Q: What is the target, and where does the binder sit on it?

A: It is a plasmid stabilization protein from Alphaproteobacteria. The site is a mostly helical surface that mixes hydrophobic and charged side chains.

Q: The target sequence is: MTYTVIFSFEARMDLADLFDYLAEKAGEDFAQAYIRKIIDHCHRFDMFPRRGTLRDDIEPGLRLVGYRRRATIAFRVEEHTVTIARILYGGKSLGGPDDAEEDDDLL

The starting binder, a nanobody, is: QVQLVESGGGLVQPGRSLRLSCAASGYISKFFLMAWYRQAPGKQRELVASIFLKDMTYYADSVKGRFTISRDNGKNTVYLQMNSLKPEDTAVYYCNVNPKRYWGQGTQVTVSS

This is the structural model for those sequences.
Amino acid sequence: MTYTVIFSFEARMDLADLFDYLAEKAGEDFAQAYIRKIIDHCHRFDMFPRRGTLRDDIEPGLRLVGYRRRATIAFRVEEHTVTIARILYGGKSLGGPDDAEEDDDLL
Amino acid sequence: QVQLVESGGGLVQPGRSLRLSCAASGYISKFFLMAWYRQAPGKQRELVASIFLKDMTYYADSVKGRFTISRDNGKNTVYLQMNSLKPEDTAVYYCNVNPKRYWGQGTQVTVSS
């Protein structure tokens, strides 16, 4: 059984925001590649989408799954559709030599 | 600073078509989200359509099947093709780009017999 994967308006805004942030931090080529890869990853939810952590306490049926330690994909699974609700960026990182952590406060 | 300029609005009879254009004065990445909003007198501004990349489109239920959003490679321009216009579509239409939150000045669309 294959689901149709769609992105909410908010998730599309999140992707645009993330692109802008990553382009400033790491350059446009890196940002473009990252955005394309996370979109491709989300489209693979068309098979076996009931993964990640259920967060019914936030919204009925909401699921969270991590992406590459820095992003969180929030989504819902319905009868024939997976809706990507949000793409949240932030998490711990051992980036350059001076970085111990990277966090969602995104400075 | 990028400026957005809308054009293509006007007065038309119900059932007719209009094509709105929004031209940016500078570079807009295809990874930015471009959108059309509208605001009718006495109402709150509402999202009409948006496009991310070339193929991730969204439409409000009230316009789905009648309106088509598209963007032109290399011209930094987004379009809204509005078919089968109804009096309820009367509003000022605004172009918007995120994440930078650029807004145009708006173009008036009036659908009246």

How should I read the results?

A: All structures and binding effects here are computed, and none has been checked by experiment. Numbering runs sequentially along each chain rather than following an antibody scheme, and mutations are always in the binder.

Q: What does L33F/Y58R do in the first round?

A: Leu33 in CDR1 nestles against target Phe9, Arg12 and Met13, while Tyr58 in CDR2 grazes that arginine. The pair comes out far behind the start in the prediction. No reliable pose emerges, so contacts cannot explain the drop.

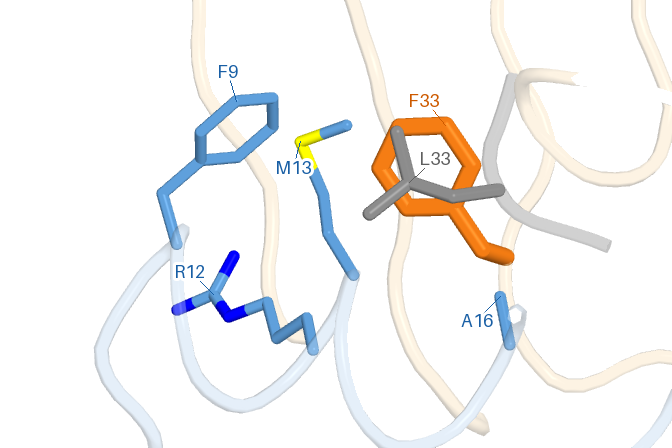
L33F is shown with the old side chain gray, the new one orange, and target Phe9, Arg12, Met13 and Ala16 blue. The close-ups each come from a single predicted structure, whose polar contacts are dashed; the discussion ignores those that don't recur across predictions.

Q: What about K100H in CDR3?

A: Lys100 forms a salt bridge with target Asp20. The mutant is expected to be a weaker binder than the start. Histidine offers a hydrogen bond instead, probably a poor substitute for a full charge, and binder Leu33 loses its packing against target Arg12.

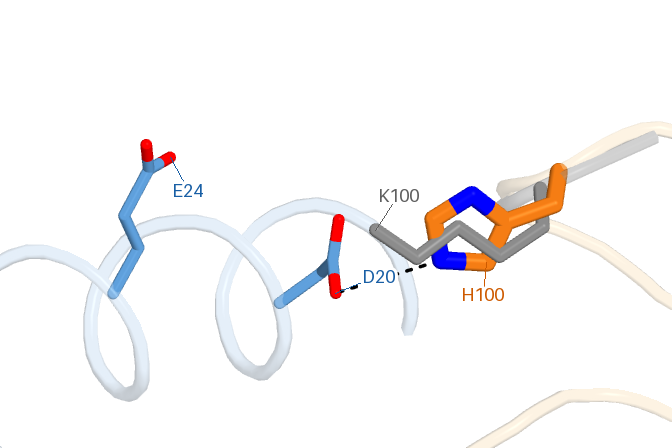
K100H is shown beside target Asp20 and Glu24.

Q: And F31W/Y58F?

A: Phe31 in CDR1 lies against target Phe19, Gln32, Ile35 and Arg36, and Tyr58 skims target Arg12. This variant falls behind the start in the prediction. Both new rings keep those partners, and Trp31 adds a hydrogen bond to target Gln32, so the contacts leave the result unexplained.

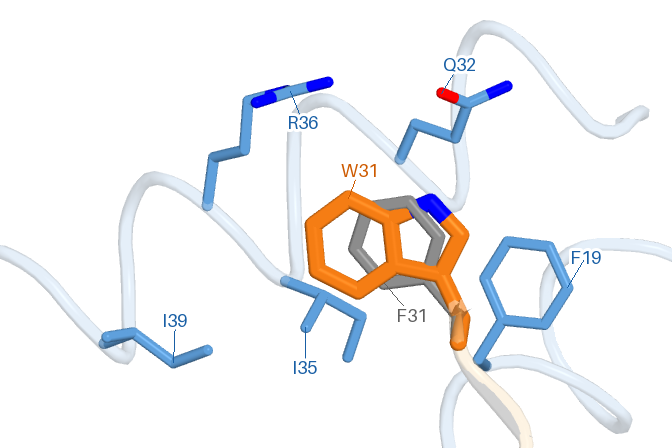
F31W is shown among target Phe19, Gln32, Ile35 and Arg36.

Q: How does F32R fare?

A: Phe32 in CDR1 rests on target Phe19 and Asp20. Arginine there is expected to make a weaker binder. It forms a salt bridge with the aspartate but leaves the phenylalanine, suggesting that ring packing is worth more than the added charge pair.

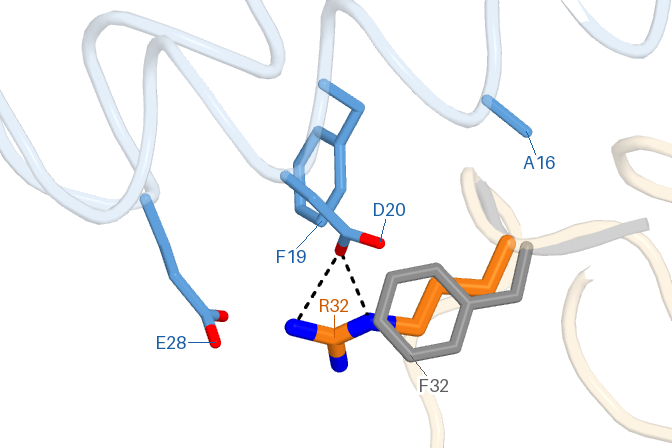
F32R is shown near target Phe19 and Asp20.

Q: What happens with L33F/Y58F?

A: This replaces the leucine against target Phe9, Arg12 and Met13, and the tyrosine brushing Arg12. The prediction puts it far behind the start, with no dependable pose. Both variants containing Phe33 share that fate, which hints at crowding, though the mutation is never isolated.

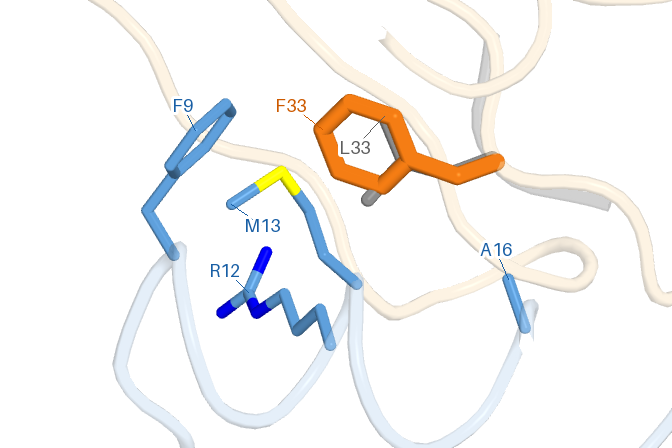
L33F is shown against target Phe9, Arg12 and Met13.

Q: And Y58N?

A: Tyr58 has only its glancing contact with target Arg12. Asparagine comes out ahead in the prediction, and this design becomes the current lead. Asn58 lightly touches target Phe9 and Arg12, and binder Phe52 now packs against that arginine. A smaller side chain may let CDR2 settle closer.

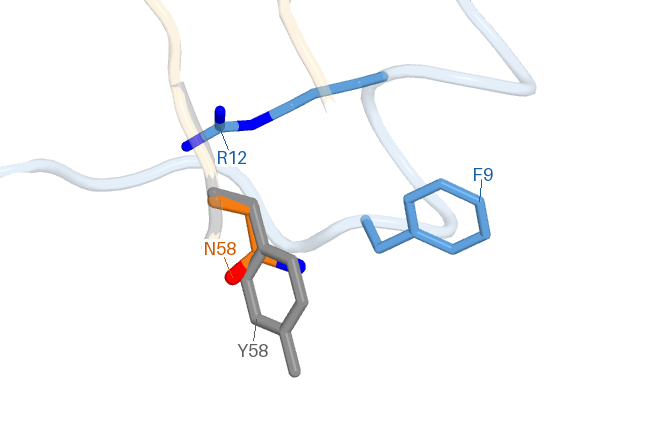
Y58N is shown beside target Phe9 and Arg12.

Q: With Asn58 carried forward, what does F31Y/F32M do?

A: Phe31 covers target Phe19, Gln32, Ile35 and Arg36, while Phe32 meets target Phe19 and Asp20. The result is expected to be a weaker binder than the current lead. Tyr31 loses the arginine, and Met32 only brushes target Phe19. Either loss of packing could be responsible.

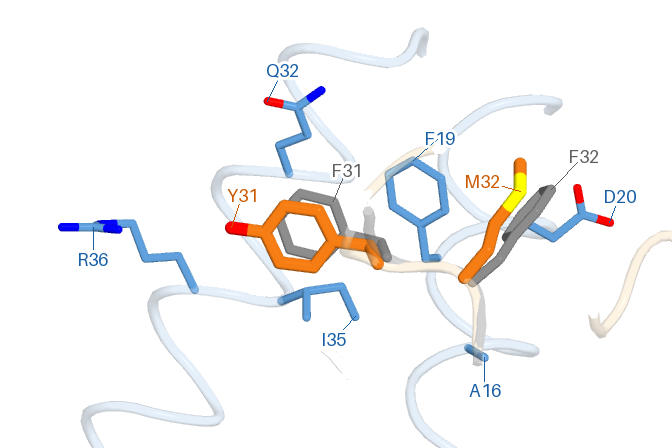
F31Y/F32M is shown with target Phe19, Asp20, Gln32, Ile35 and Arg36.

Q: What about K30A/F32K?

A: Lys30 in CDR1 sits near the similarly charged target Arg36, and Phe32 lies on target Phe19 and Asp20. This pair lands far behind in the prediction. Ala30 makes no lasting contact, while Lys32 pairs with target Asp20 and binder Lys100 loses its own bridge there. The design seems to give up a ring merely to exchange salt bridges.

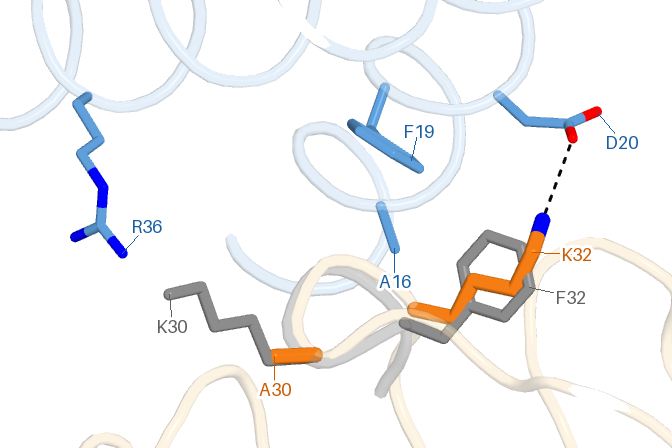
K30A/F32K is shown near target Phe19, Asp20 and Arg36.

Q: And N58R?

A: Asn58 makes light contact with target Phe9 and Arg12. The mutant is expected to be a much weaker binder. Arg58 does pack against the phenylalanine, but a long, positive side chain near the target's arginine may bring crowding or repulsion.

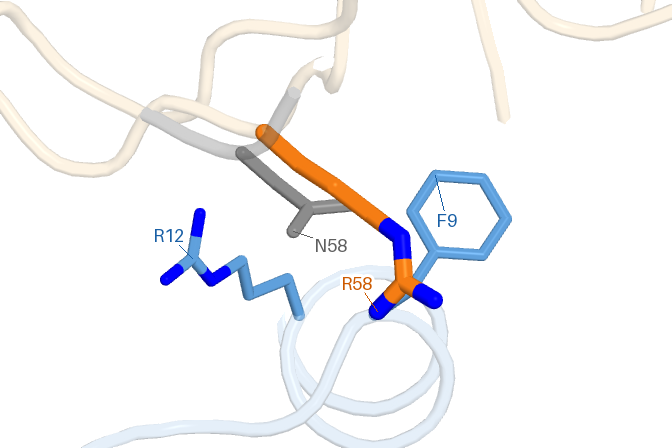
N58R is shown beside target Phe9 and Arg12.

Q: How does K30I/N98I do?

A: Lys30 is close to target Arg36, and Asn98 in CDR3 leans on target Met13. The pair comes out ahead in the prediction and joins Asn58 in the current lead. Ile30 grazes the arginine, and Ile98 reaches target Met13 and Ala16. Binder Arg101 gains a salt bridge to target Asp17, though binder Phe52 leaves target Arg12. Less repulsion and more hydrophobic contact could both contribute.

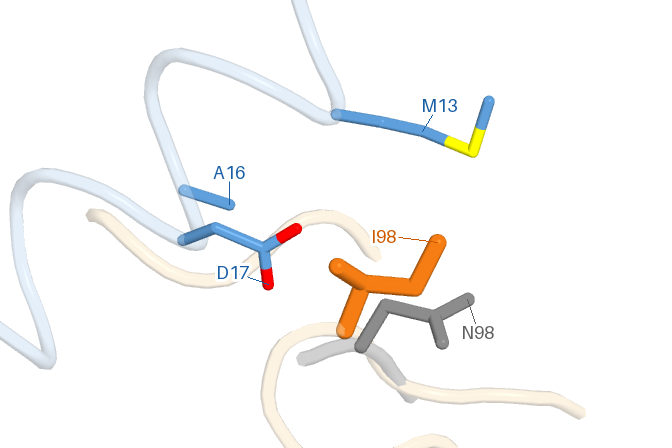
N98I is shown with target Met13, Ala16 and Asp17.

Q: What follows from F31W/P99N?

A: Phe31 occupies its patch around target Phe19 and Ile35, and Pro99 in CDR3 rests on target Ala16 and Asp20. The prediction places this far behind the current lead. Trp31 keeps the patch and Asn99 hydrogen-bonds to target Asp17, but binder Arg101 loses its bridge there and binder Phe32 leaves target Phe19. Those indirect losses may be the cost.

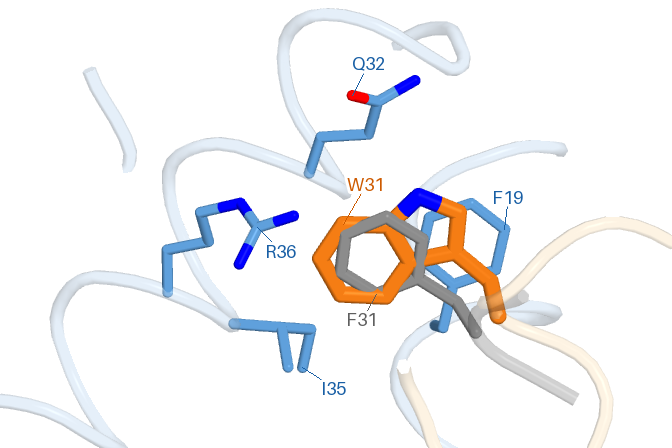
F31W is shown against target Phe19, Gln32, Ile35 and Arg36.

Q: And F31N?

A: Phe31 spans target Phe19, Gln32, Ile35 and Arg36. With asparagine, a weaker binder is expected. Only the contact with target Phe19 survives at this position, probably because a short amide cannot cover the same surface as a ring.

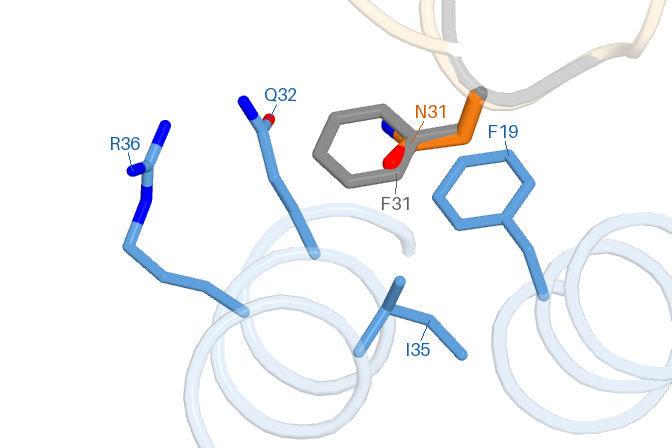
F31N is shown with target Phe19, Gln32, Ile35 and Arg36.

Q: What does R101A do?

A: Arg101 in CDR3 holds the salt bridge to target Asp17. Replacing it puts the design behind in the prediction. Alanine has no stable contact with the target, which suggests the bridge is useful in this pose.

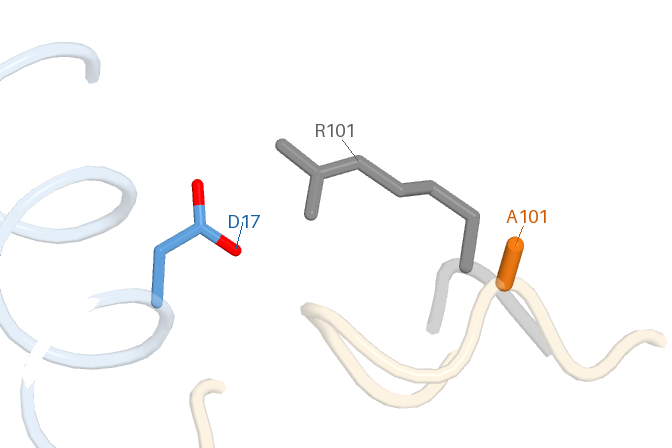
R101A is shown beside target Asp17.

Q: How about S29N?

A: Ser29 in CDR1 tucks against target Phe19. The mutant comes out far behind in the prediction. Asn29 only skims target Gln32, and binder Met56 loses its packing on target Arg12. The larger side chain may not fit where serine does.

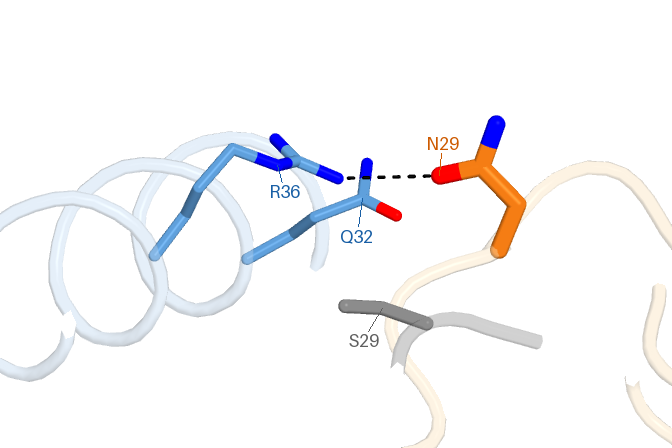
S29N is shown near target Gln32 and Arg36, with the old binder laid onto the new pose.

Q: And F31L?

A: This removes the ring contacting target Phe19, Gln32, Ile35 and Arg36. A much weaker binder is expected. No trustworthy pose results, so why leucine fares worse than asparagine is unclear, but hydrophobicity alone seems insufficient here.

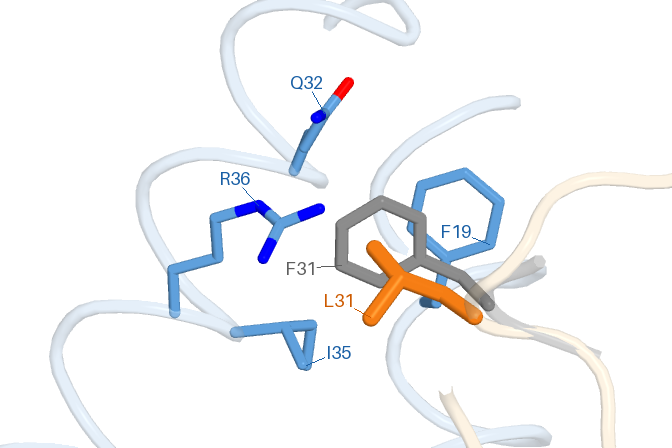
F31L is shown among target Phe19, Gln32, Ile35 and Arg36.

Q: What happens with F31Y/L53W?

A: Phe31 sits on that same patch, and Leu53 in CDR2 just reaches target Ile39. Together the mutations fall far behind in the prediction. The binder cannot be placed with confidence; added bulk at either position is a possible cause.

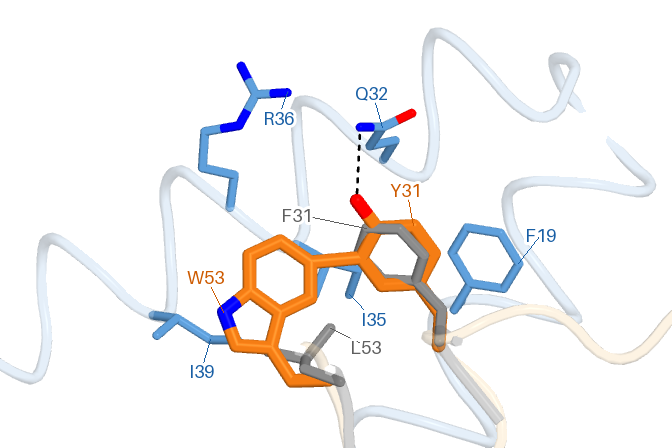
F31Y/L53W is shown with target Phe19, Gln32, Ile35, Arg36 and Ile39.

Q: And S29Y/I98L?

A: Ser29 touches target Phe19, and Ile98 covers target Met13 and Ala16. This variant is expected to be a far weaker binder. Tyr29 keeps the phenylalanine and adds a hydrogen bond to target Glu28. However, binder Leu98 and Phe52 both lose target Ala16, and the bridge from binder Arg101 breaks, apparently outweighing the gain.

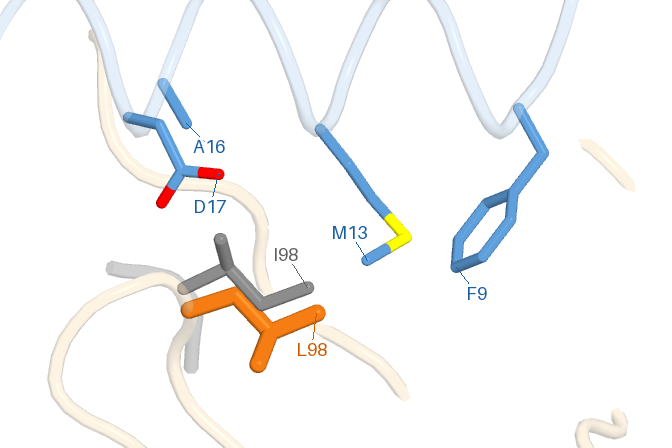
I98L is shown near target Phe9, Met13, Ala16 and Asp17.

Q: What about L33G/K100H?

A: Leu33 fits against target Phe9, Arg12 and Met13, while Lys100 by now only grazes target Asp20. The pair ends far behind in the prediction, without a reliable pose. Glycine could leave a cavity, although histidine at 100 was also unfavorable alone.

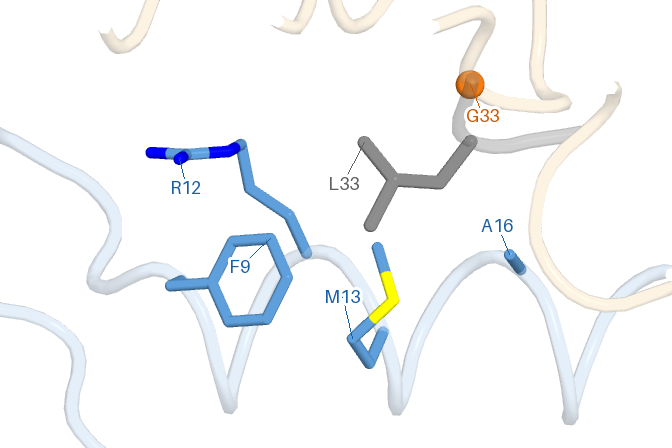
L33G is shown against target Phe9, Arg12 and Met13.

Q: How does I98N/P99G fare?

A: Ile98 lies on target Met13 and Ala16, and Pro99 on target Ala16 and Asp20. The pair comes out ahead in the prediction and becomes the current lead. The pose shifts: the restored Asn98 meets target Phe19, and Gly99 brushes target Ala16, Phe19 and Asp20. Binder Ser29 gains hydrogen bonds to target Gln32 and Arg36, while binder Phe31 leaves target Phe19, Gln32 and Ile35. Swapping rigid proline for flexible glycine may allow this, but the two mutations are not separated.

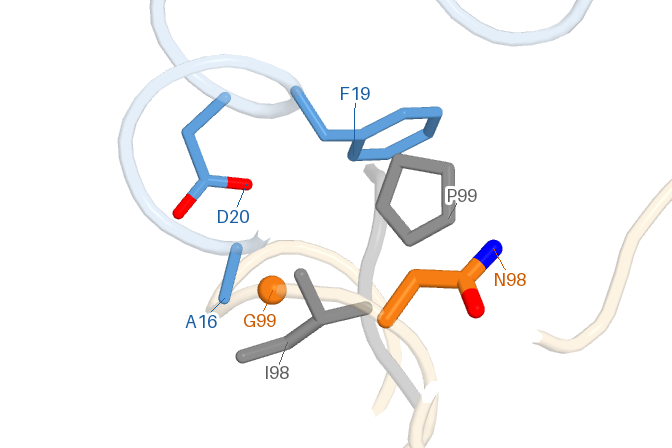
I98N/P99G is shown near target Ala16, Phe19 and Asp20, with the old binder laid onto the new pose.

Q: Which design is best overall?

A: That one, which differs from the start by K30I/Y58N/P99G. Its interface is confidently modelled, and it is expected to be a much stronger binder than the start.

Its sequence is: QVQLVESGGGLVQPGRSLRLSCAASGYISIFFLMAWYRQAPGKQRELVASIFLKDMTNYADSVKGRFTISRDNGKNTVYLQMNSLKPEDTAVYYCNVNGKRYWGQGTQVTVSS

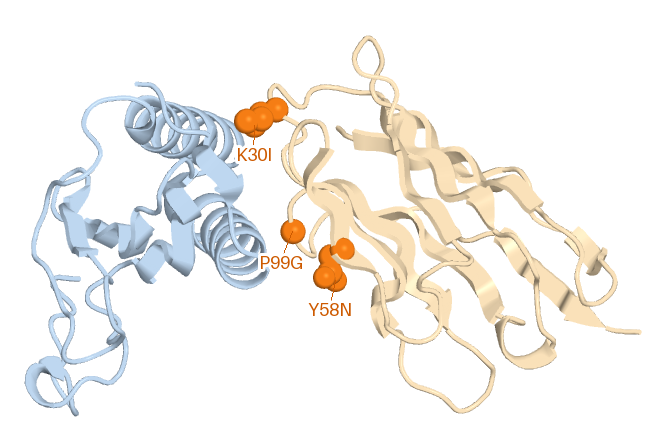
The final complex is shown with the target pale blue, the binder pale orange, and side chains that differ from the start as orange spheres.

Q: What does this target want from a binder?

A: The predictions favor a hydrophobic center with polar contacts around it. In the final pose, binder Phe32 covers target Leu15, Ala16, Phe19, Ile35 and Ile39, and binder Phe52 meets target Phe7, Arg12 and Leu15. Binder Leu33, Leu47 and Leu53 rest on target Met13, Phe9 and Ile39 respectively, with binder Met56 on target Ile6 and Phe7.

Around these, binder Ser29, Thr57, Lys100 and Tyr102 supply hydrogen bonds, and binder Arg101 now pairs with target Glu24 and Glu28. The predictions favor serine at binder position 29, a small neutral amide at 58 and positive side chains at 100 and 101. Isoleucine at 30 and glycine at 99 are favored too, though each arrives with a partner mutation.

They disfavor charge at 32, arginine at 58, and every variant that replaces binder Phe31 or Leu33. Those comparisons all precede the shift in pose, so they may not all carry over, especially at 31. Throughout, they tend to disfavor giving up existing packing for one new polar contact.